# Nanobody mutants against a Devosia response regulator

The target is a response regulator from an unclassified Devosia, possibly a single domain of it: MMIPENCGVLVVEDEPLVALMIEDMLRDMGGAQIHVAHDQDSARASLEQHAPRLAVMDFNLGQNDSMSLVDACRGRGIAVIIASGYSADDLPLEVRTLPLLPKPFSFEQMSDAIAAALFGSGSA

The starting nanobody, numbered sequentially along its chain: QVQLQESGGGLVQPGGSLRLSCIASGRISSIFLMGWFRQVPGKERTFVSGINVDSGYTYYVNSVKGRFTISRDRAKNTVYLQMNSLKPEDTAVYYCAAKDEDTWRRYWGQGTQVTVSS

The two are predicted to dock like this:
């Protein structure tokens, strides 16, 4: 399985059917410790309560972007995947080097993003 | 291009049961995510339960967990919501929703009224 069994994953997504889809994808890839947050406050609480090694986060949660949440994850050494309906040009420069999932994204795109986030930019 | 038709709503006493159905038709080959929302007059629609009709994975909000069960019949392109132990606070218009896995376009049914009253 692509996601190690001891790799906790935080999903930050405010749309319920999208969050369900993402969780389903992650379970198919071997994710066993998946925590879903629908806003920044619950995402931050999850960071404190759990030790995720990977975060898949919608960059735009409500009226504010997720830059401070990204910074919190990176400060903890958590690998971050950015999901966004915006083009890469609309994202802050600081996040453009992270694996990006343009919405809508497929299972294959998620798989590629996870490989990049957990195992780096080595051969596919 | 995708049509959703709900049925099964009605009037029921507290503690009773209802089974809602949602039949999907049209260009449904990429419709894998389906679910139920509900709306009380004057408020926004709120999520109740969802299913990936291909994988069978389900999700429930806490307020209905253990009382409602979502399921599917893939041959009939139908999703069901079995609602048991109904409470007055479950009274709402229930909407079927679907999301296209390729474009993520959301489709809505026209809704079915559920009324739980003593």
């Amino acid at each position: 399985m692509m996601i190690p069994e001891n790799c906790g994953v935080l999903v930050v997504e405010d749309e319920p059917l999208v969050a369900l889809m993402i969780e389903d994808m992650l379970r198919d890839m071997g994710g066993a410790q998946i925590h879903v947050a629908h806003d920044q406050d619950s995402a931050r609480a999850s960071l404190e309560q759990h030790a995720p090694r990977l975060a898949v986060m919608d960059f735009n949660l409500g009226q504010n972007d997720s830059m401070s949440l990204v910074d919190a994850c990176r400060g903890r050494g958590i690998a971050v995947i950015i999901a966004s309906g915006y083009s890469a040009d609309d994202l802050p420069l600081e996040v453009r080097t992270l694996p990006l999932l343009p919405k809508p994204f497929s299972f294959e795109q998620m798989s590629d993003a996870i490989a990049a986030a957990l195992f780096g930019s080595g051969s596919a | 291009q995708v049509q959703l038709q709900e049925s099964g709503g009605g009037l029921v006493q507290p503690g009773g049961s209802l089974r809602l159905s949602c039949i999907a038709s049209g260009r449904i080959s990429s419709i894998f995510l389906m679910g139920w929302f509900r709306q009380v007059p004057g408020k926004e629609r709120t999520f109740v339960s969802g299913i990936n009709v291909d994988s069978g994975y389900t999700y429930y909000v806490n307020s209905v967990k253990g009382r409602f069960t979502i399921s599917r019949d893939r041959a009939k392109n139908t999703v069901y919501l079995q609602m048991n132990s109904l409470k007055p606070e479950d009274t709402a218009v229930y909407y079927c929703a679907a999301k296209d896995e390729d474009t993520w376009r959301r489709y809505w049914g026209q809704g079915t009224q559920v009324t739980v009253s003593s």

Every structure and every effect on binding described here is a computed prediction, not a measurement.

## CDR3 and its neighbours

The first mutant, R106→T in the nanobody's CDR3, scores far below the starting design. R106 forms a salt bridge with the target's E15, in a loop just ahead of a helix. Threonine is short and uncharged, so it cannot make that bridge, and the mutant has no reliable placement on the target. We keep arginine.

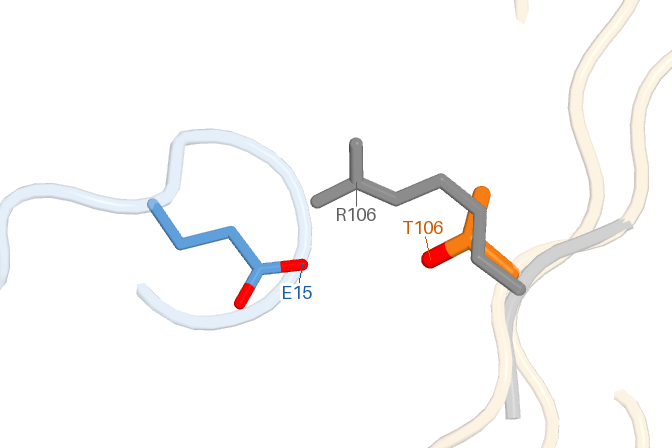
R106→T laid onto the earlier pose near E15, with the old side chain gray, the new one orange and target residues blue. The close-ups each come from a single predicted structure, whose polar contacts are dashed; a bond that most other predictions lack is treated as absent in the text.

L33→D + K99→I is predicted to be strongly deleterious. L33, in CDR1, rests against the target's M21, while K99, in CDR3, lies along the target's L17 and V18 and pairs with its E15. The mutant puts a carboxylate beside a methionine and also removes a salt bridge. No convincing complex emerges, and either change could be responsible.

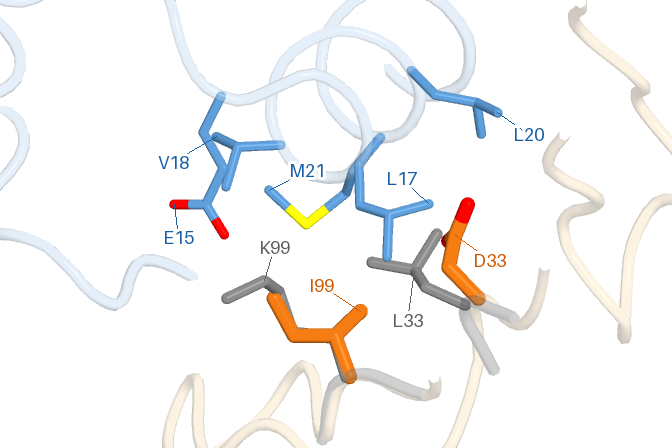
L33→D + K99→I laid onto the earlier pose, by the target's E15, L17, V18, L20 and M21.

With K99→E alone, predicted affinity is again much lower. The binding mode becomes uncertain, probably because an acid now faces the target's acidic E15 and hydrophobic L17 and V18.

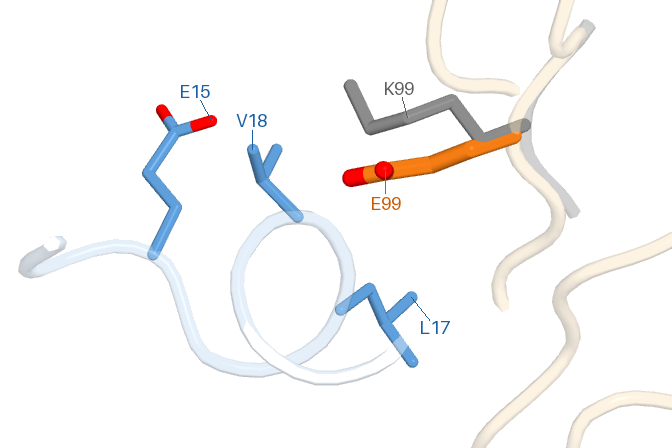
K99→E with the target's E15, L17 and V18.

W104→V, also in CDR3, is predicted to be neutral. The tryptophan spans V18 and M21 on the target's helix and K103, P104 and F105 in a target loop. With valine, the nanobody docks differently and this position meets the target's G77. The tie therefore says little about valine at the original site, and W104 stays.

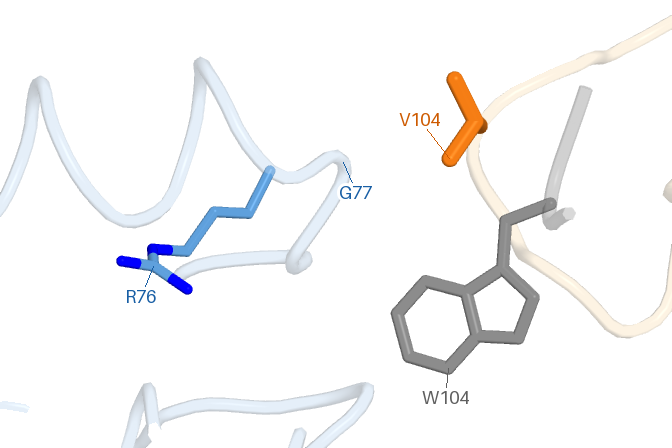
W104→V near the target's R76 and G77, with the old binder laid onto the new pose.

G50→W + W104→E + R106→N scores far below the starting design. G50, in CDR2, only grazes the target's L17 and L20, and there may be little room there for an indole. The mutant also gives up the broad contact of W104 and the salt bridge of R106. It finds no dependable pose, and the causes cannot be separated.

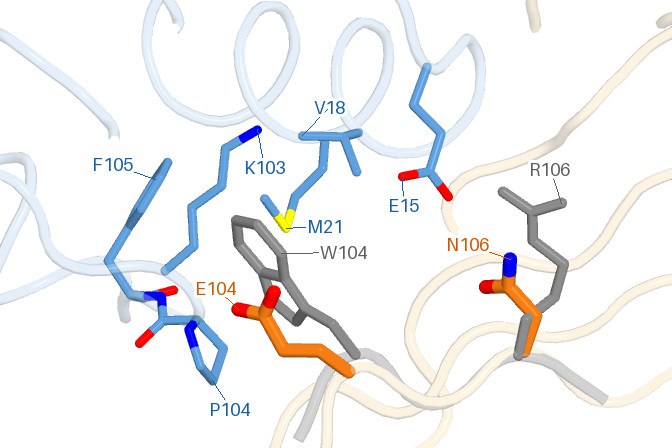
W104→E + R106→N laid onto the earlier pose, by the target's E15, V18, M21 and K103 to F105.

## CDR2 and the surrounding loops

S55→R + Y59→F, both in CDR2, is predicted to be deleterious. Originally S55 hydrogen-bonds to the target's D24, and Y59 leans on its L20. The mutant moves to another surface, where R55 brushes the target's M1 and F59 meets its M2, S111 and A115. Arginine might seem a natural partner for D24, but that pair does not form.

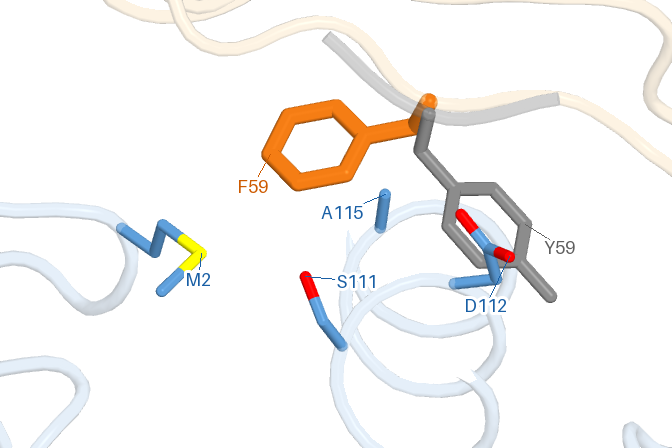
Y59→F by the target's M2, S111, D112 and A115, with the old binder laid onto the new pose.

T103→L, in CDR3, is predicted to be beneficial. Threonine and leucine both make only glancing contact with the target's P104, so the local contacts do not explain the gain. Elsewhere, the nanobody's L33 picks up the target's L17, which may reflect a small adjustment in fit. This mutant becomes the best design so far.

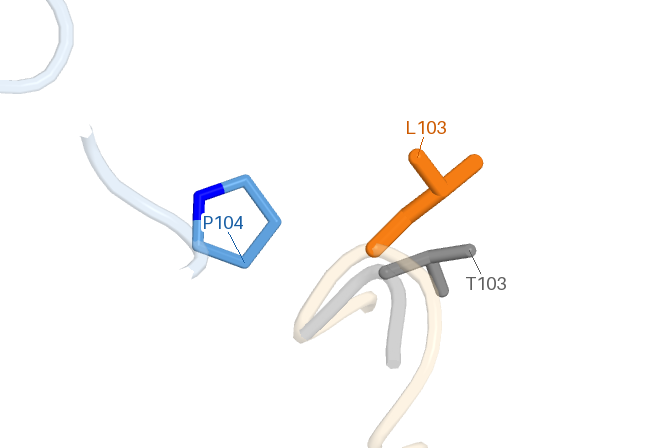
T103→L beside the target's P104.

Predicted affinity is much lower for S55→Y + Y59→W. The nanobody again abandons its contacts with the target's D24 and L20. Y55 lies against the target's M1, and W59 sits among its M2, S111, D112 and A115, hydrogen-bonding to S111. These new contacts apparently do not make up for the original site.

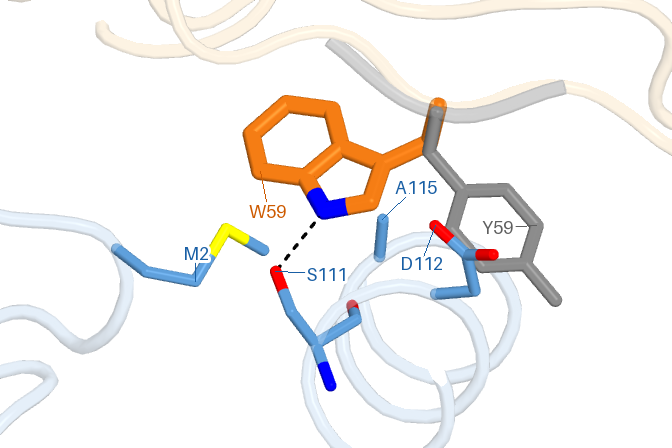
Y59→W by the target's M2, S111, D112 and A115, with the old binder laid onto the new pose.

Y57→F + W104→F looks conservative but is predicted to be severely damaging. Y57, in CDR2, covers the target's L20, E23, D24 and R27 and hydrogen-bonds to E23 and R27. Phenylalanine lacks its hydroxyl, and at position 104 offers a smaller ring than tryptophan. The nanobody relocates, bringing F57 to the target's M1 and M2 and F104 to its R53.

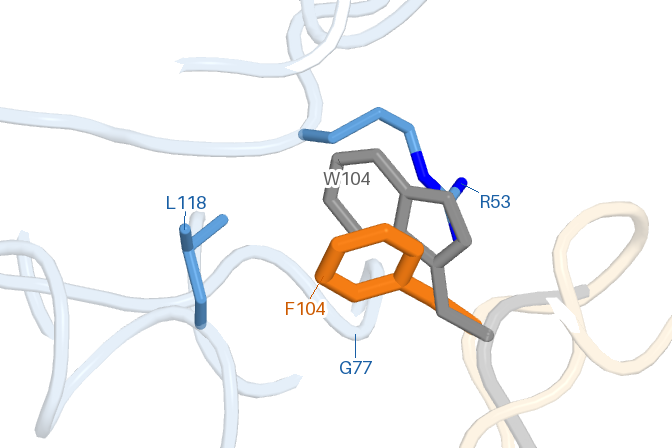
W104→F near the target's R53, G77 and L118, with the old binder laid onto the new pose.

M34→F + G50→Y, in CDR1 and CDR2, scores level with the best design so far. Both original residues sit at the fringe of the target's L17. In a different pose, Y50 hydrogen-bonds to the backbone of the target's M2 and contacts its A115, L118 and F119, while F34 skims F119. This is no evidence that the rings fit the original interface, and neither is kept.

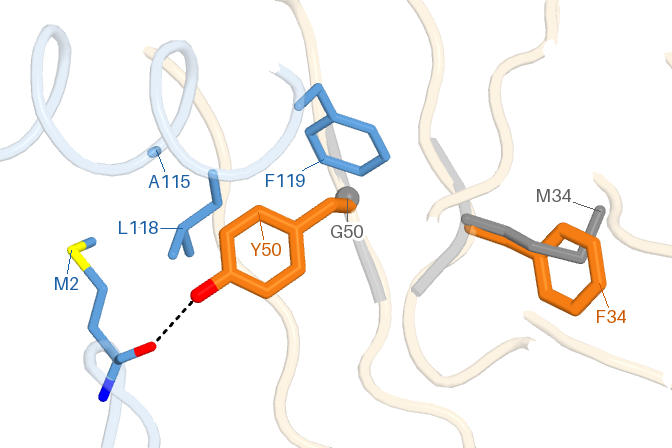
M34→F + G50→Y by the target's M2, A115, L118 and F119, with the old binder laid onto the new pose.

G35→K + N52→Y + Y57→K is predicted to be highly deleterious. G35, in CDR1, lies close to the target's hydrophobic L17, probably an awkward place for a long charged chain. In CDR2, the mutant replaces both N52, which hydrogen-bonds to the target's D24, and Y57 with its extensive helix contacts. No trustworthy pose remains to tell us which matters most.

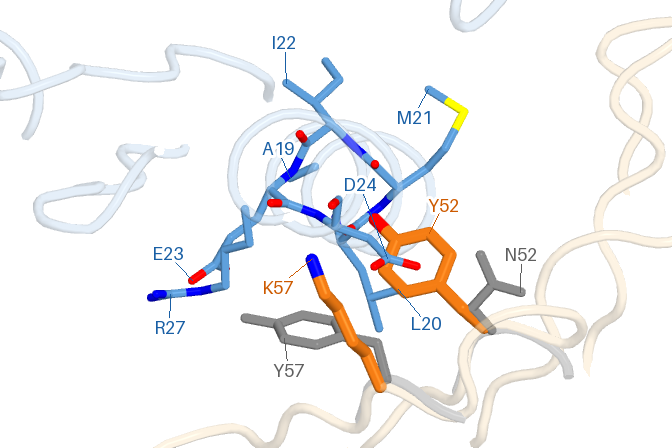
N52→Y + Y57→K laid onto the earlier pose, along the target's A19 to D24 and R27.

## The residues around the target's M21

F32→Y + L33→I + K99→I scores above the best design so far. In CDR1, Y32 keeps the phenylalanine's contact with the target's M21 and adds a hydrogen bond to its D24, while I33 touches the target's L20 and M21 instead of L17 and M21. I99 gives up the salt bridge to the target's E15 but covers its L17, V18 and now M21.

The pose shifts, bringing framework F37 onto the target's P16 and L17 and moving framework F47 from L17 to L20. S55 loses its bond to the target's D24, and Y57 leaves L20. A better hydrophobic fit plausibly outweighs these losses, although no single replacement can take the credit. The result also points to aspartate as the likelier problem in L33→D + K99→I. All three replacements are carried forward.

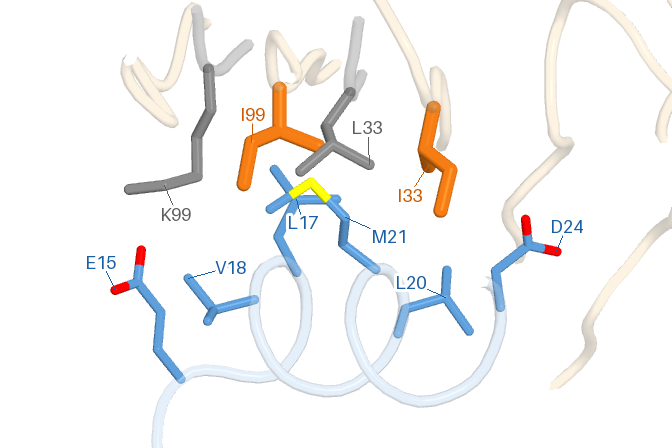
L33→I + K99→I with the target's E15, L17, V18, L20, M21 and D24.

W104→Y scores far below this new design. Tryptophan still bridges the target's V18 and M21 to its K103, P104 and F105, whereas the tyrosine mutant cannot be placed with confidence. Being aromatic is apparently not enough, and the site may need the size and shape of the indole.

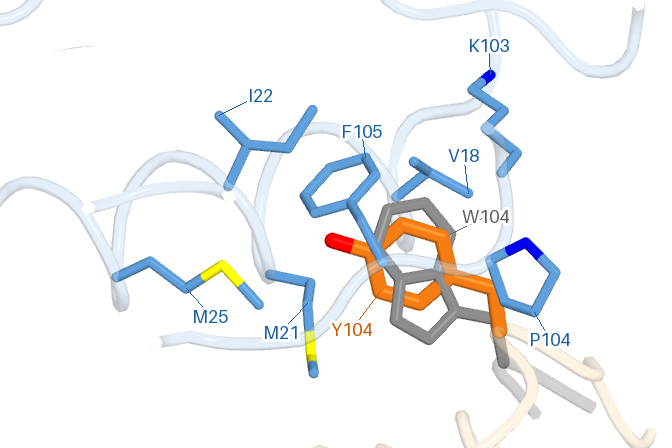
W104→Y with the target's V18, M21, I22, M25 and K103 to F105.

For Y32→F + Y57→S, predicted affinity is lower. F32 still contacts the target's M21 and D24 but cannot hydrogen-bond to D24. Y57 rests on the target's R27, whereas the short serine only just reaches D24. Either loss could account for the drop.

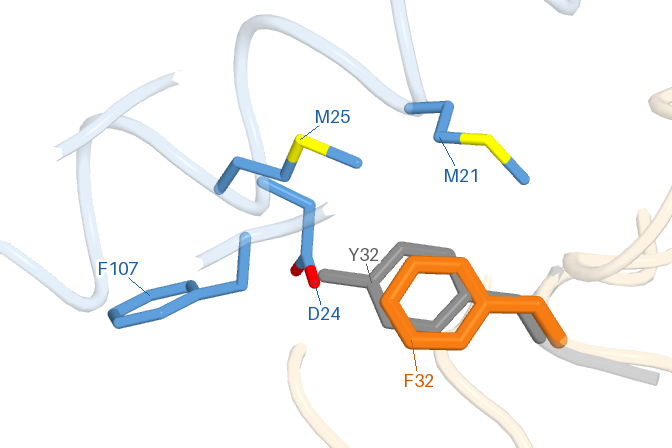
Y32→F with the target's M21, D24, M25 and F107.

I99→T is predicted to be very damaging. Threonine retains the target's L17 and M21 but loses V18, and the nanobody's N52 loses close contact with the target's D24. Both side chains are β-branched, so the likely problem is that threonine is smaller and brings a hydroxyl into a hydrophobic patch.

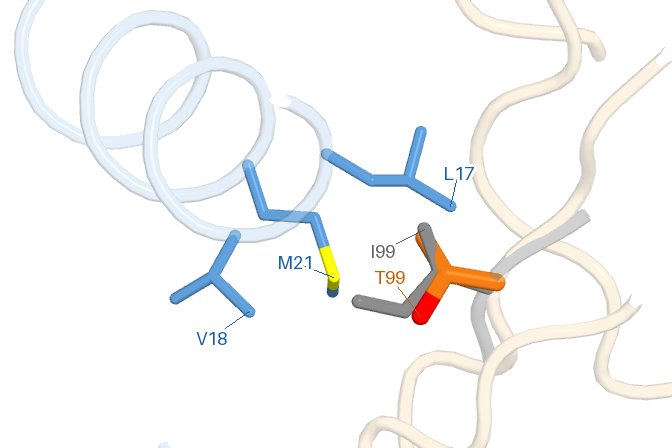
I99→T with the target's L17, V18 and M21.

## Charged residues along the target helix

Y57→R + L103→T is predicted to be advantageous. R57 keeps the tyrosine's contact with the target's R27, adds salt bridges to its D24 and D28, and hydrogen-bonds to the D24 backbone. Position 103, back to threonine, still only skirts the target's P104. I33 gains the target's D24 and R106 gains V18, while Y32 lets go of M21 and D24. Charge pairing by R57 is the likeliest explanation, though it is not tested alone. This is now the best design so far.

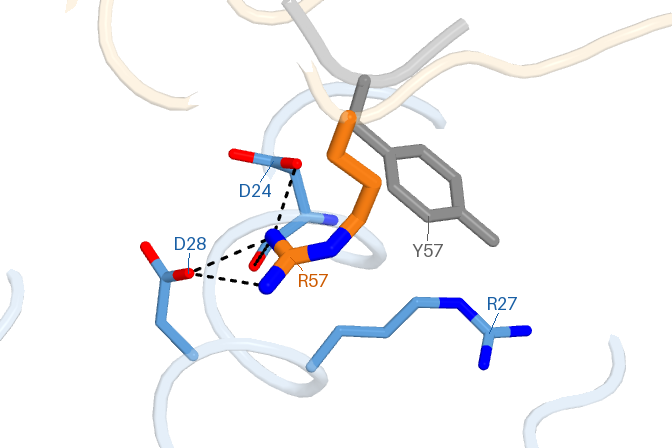
Y57→R with the target's D24, R27 and D28.

I99→R is predicted to be deleterious. Arginine restores a salt bridge to the target's E15 and still reaches its L17, V18 and M21. Elsewhere, F47 gains the target's P16, but Y59 loses R27, A97 loses L17 and R106 loses V18. The longer chain may disturb the surrounding fit by more than its salt bridge repays, and isoleucine stays.

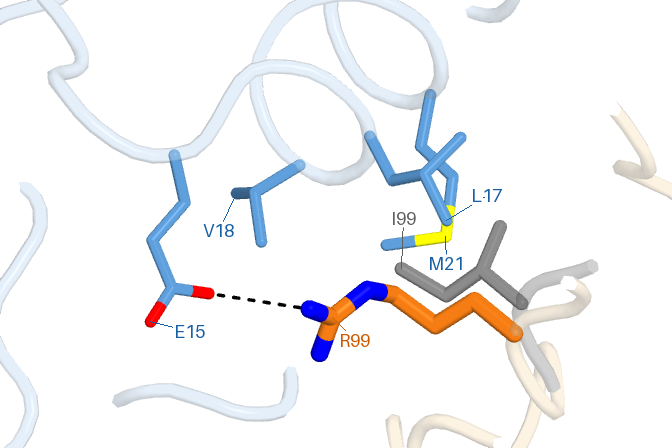
I99→R with the target's E15, L17, V18 and M21.

Y59→W + D102→R is predicted to be tolerated, with no real gain. Y59 by now lies across the target's L20, E23, D24 and R27 and hydrogen-bonds to D24. W59 loses R27 and bonds to E23 instead. Position 102, in CDR3, hardly meets the target's P104 with either charge. N52, A97 and R106 lose close contacts with the target's D24, L17 and V18, respectively. Neither replacement is kept.

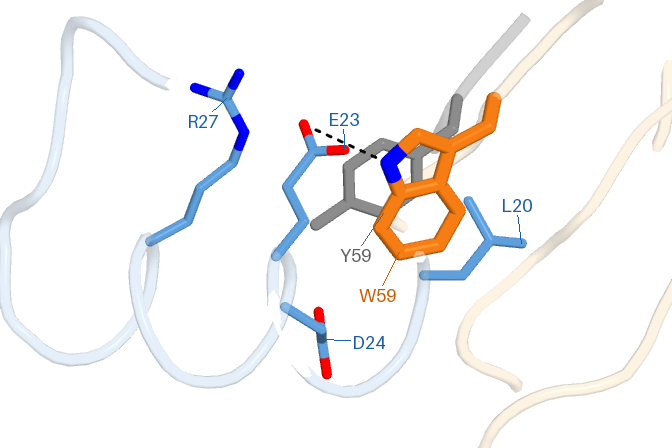
Y59→W with the target's L20, E23, D24 and R27.

## What the target wants

The best design overall carries F32→Y + L33→I + Y57→R + K99→I. It scores far above the starting nanobody, and its interface is predicted with confidence.

Its sequence is: QVQLQESGGGLVQPGGSLRLSCIASGRISSIYIMGWFRQVPGKERTFVSGINVDSGRTYYVNSVKGRFTISRDRAKNTVYLQMNSLKPEDTAVYYCAAIDEDTWRRYWGQGTQVTVSS

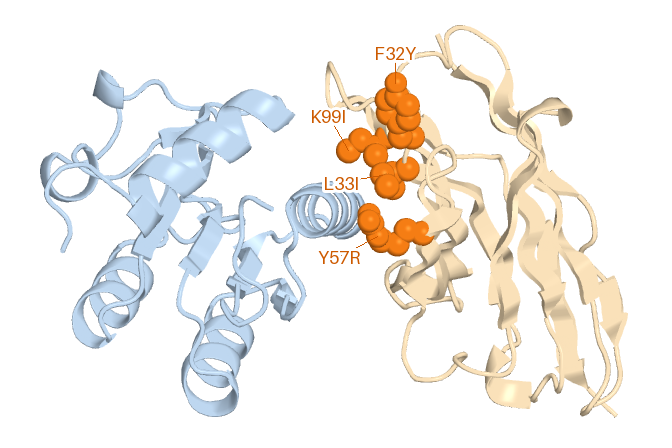
The final complex, with the target pale blue, the binder pale orange and side chains that differ from the start as orange spheres.

The predictions favor a hydrophobic centre on the target's P16, L17, V18, L20 and M21, covered by the nanobody's I33, F37, F47, A97 and I99. At position 99, isoleucine does better than threonine or arginine. Position 104 favors tryptophan, which links this patch to the target's K103 to F105 loop.

At the acidic edges, they favor arginine at 106 for the target's E15 and arginine at 57 for its D24 and D28. N52 and Y59 supply further hydrogen bonds to D24, and tryptophan at 59 appears tolerable. Nanobody positions 102 and 103 make little direct contact, and Y32 ends up without a clear role.

The predictions argue against acids facing the hydrophobic patch, a small polar residue at 99, smaller rings at 104 and removing the charge at 106. Mutants with bulky residues at 35, 50, 52 or 55 all lose or change the pose, although those replacements are only tested in combination.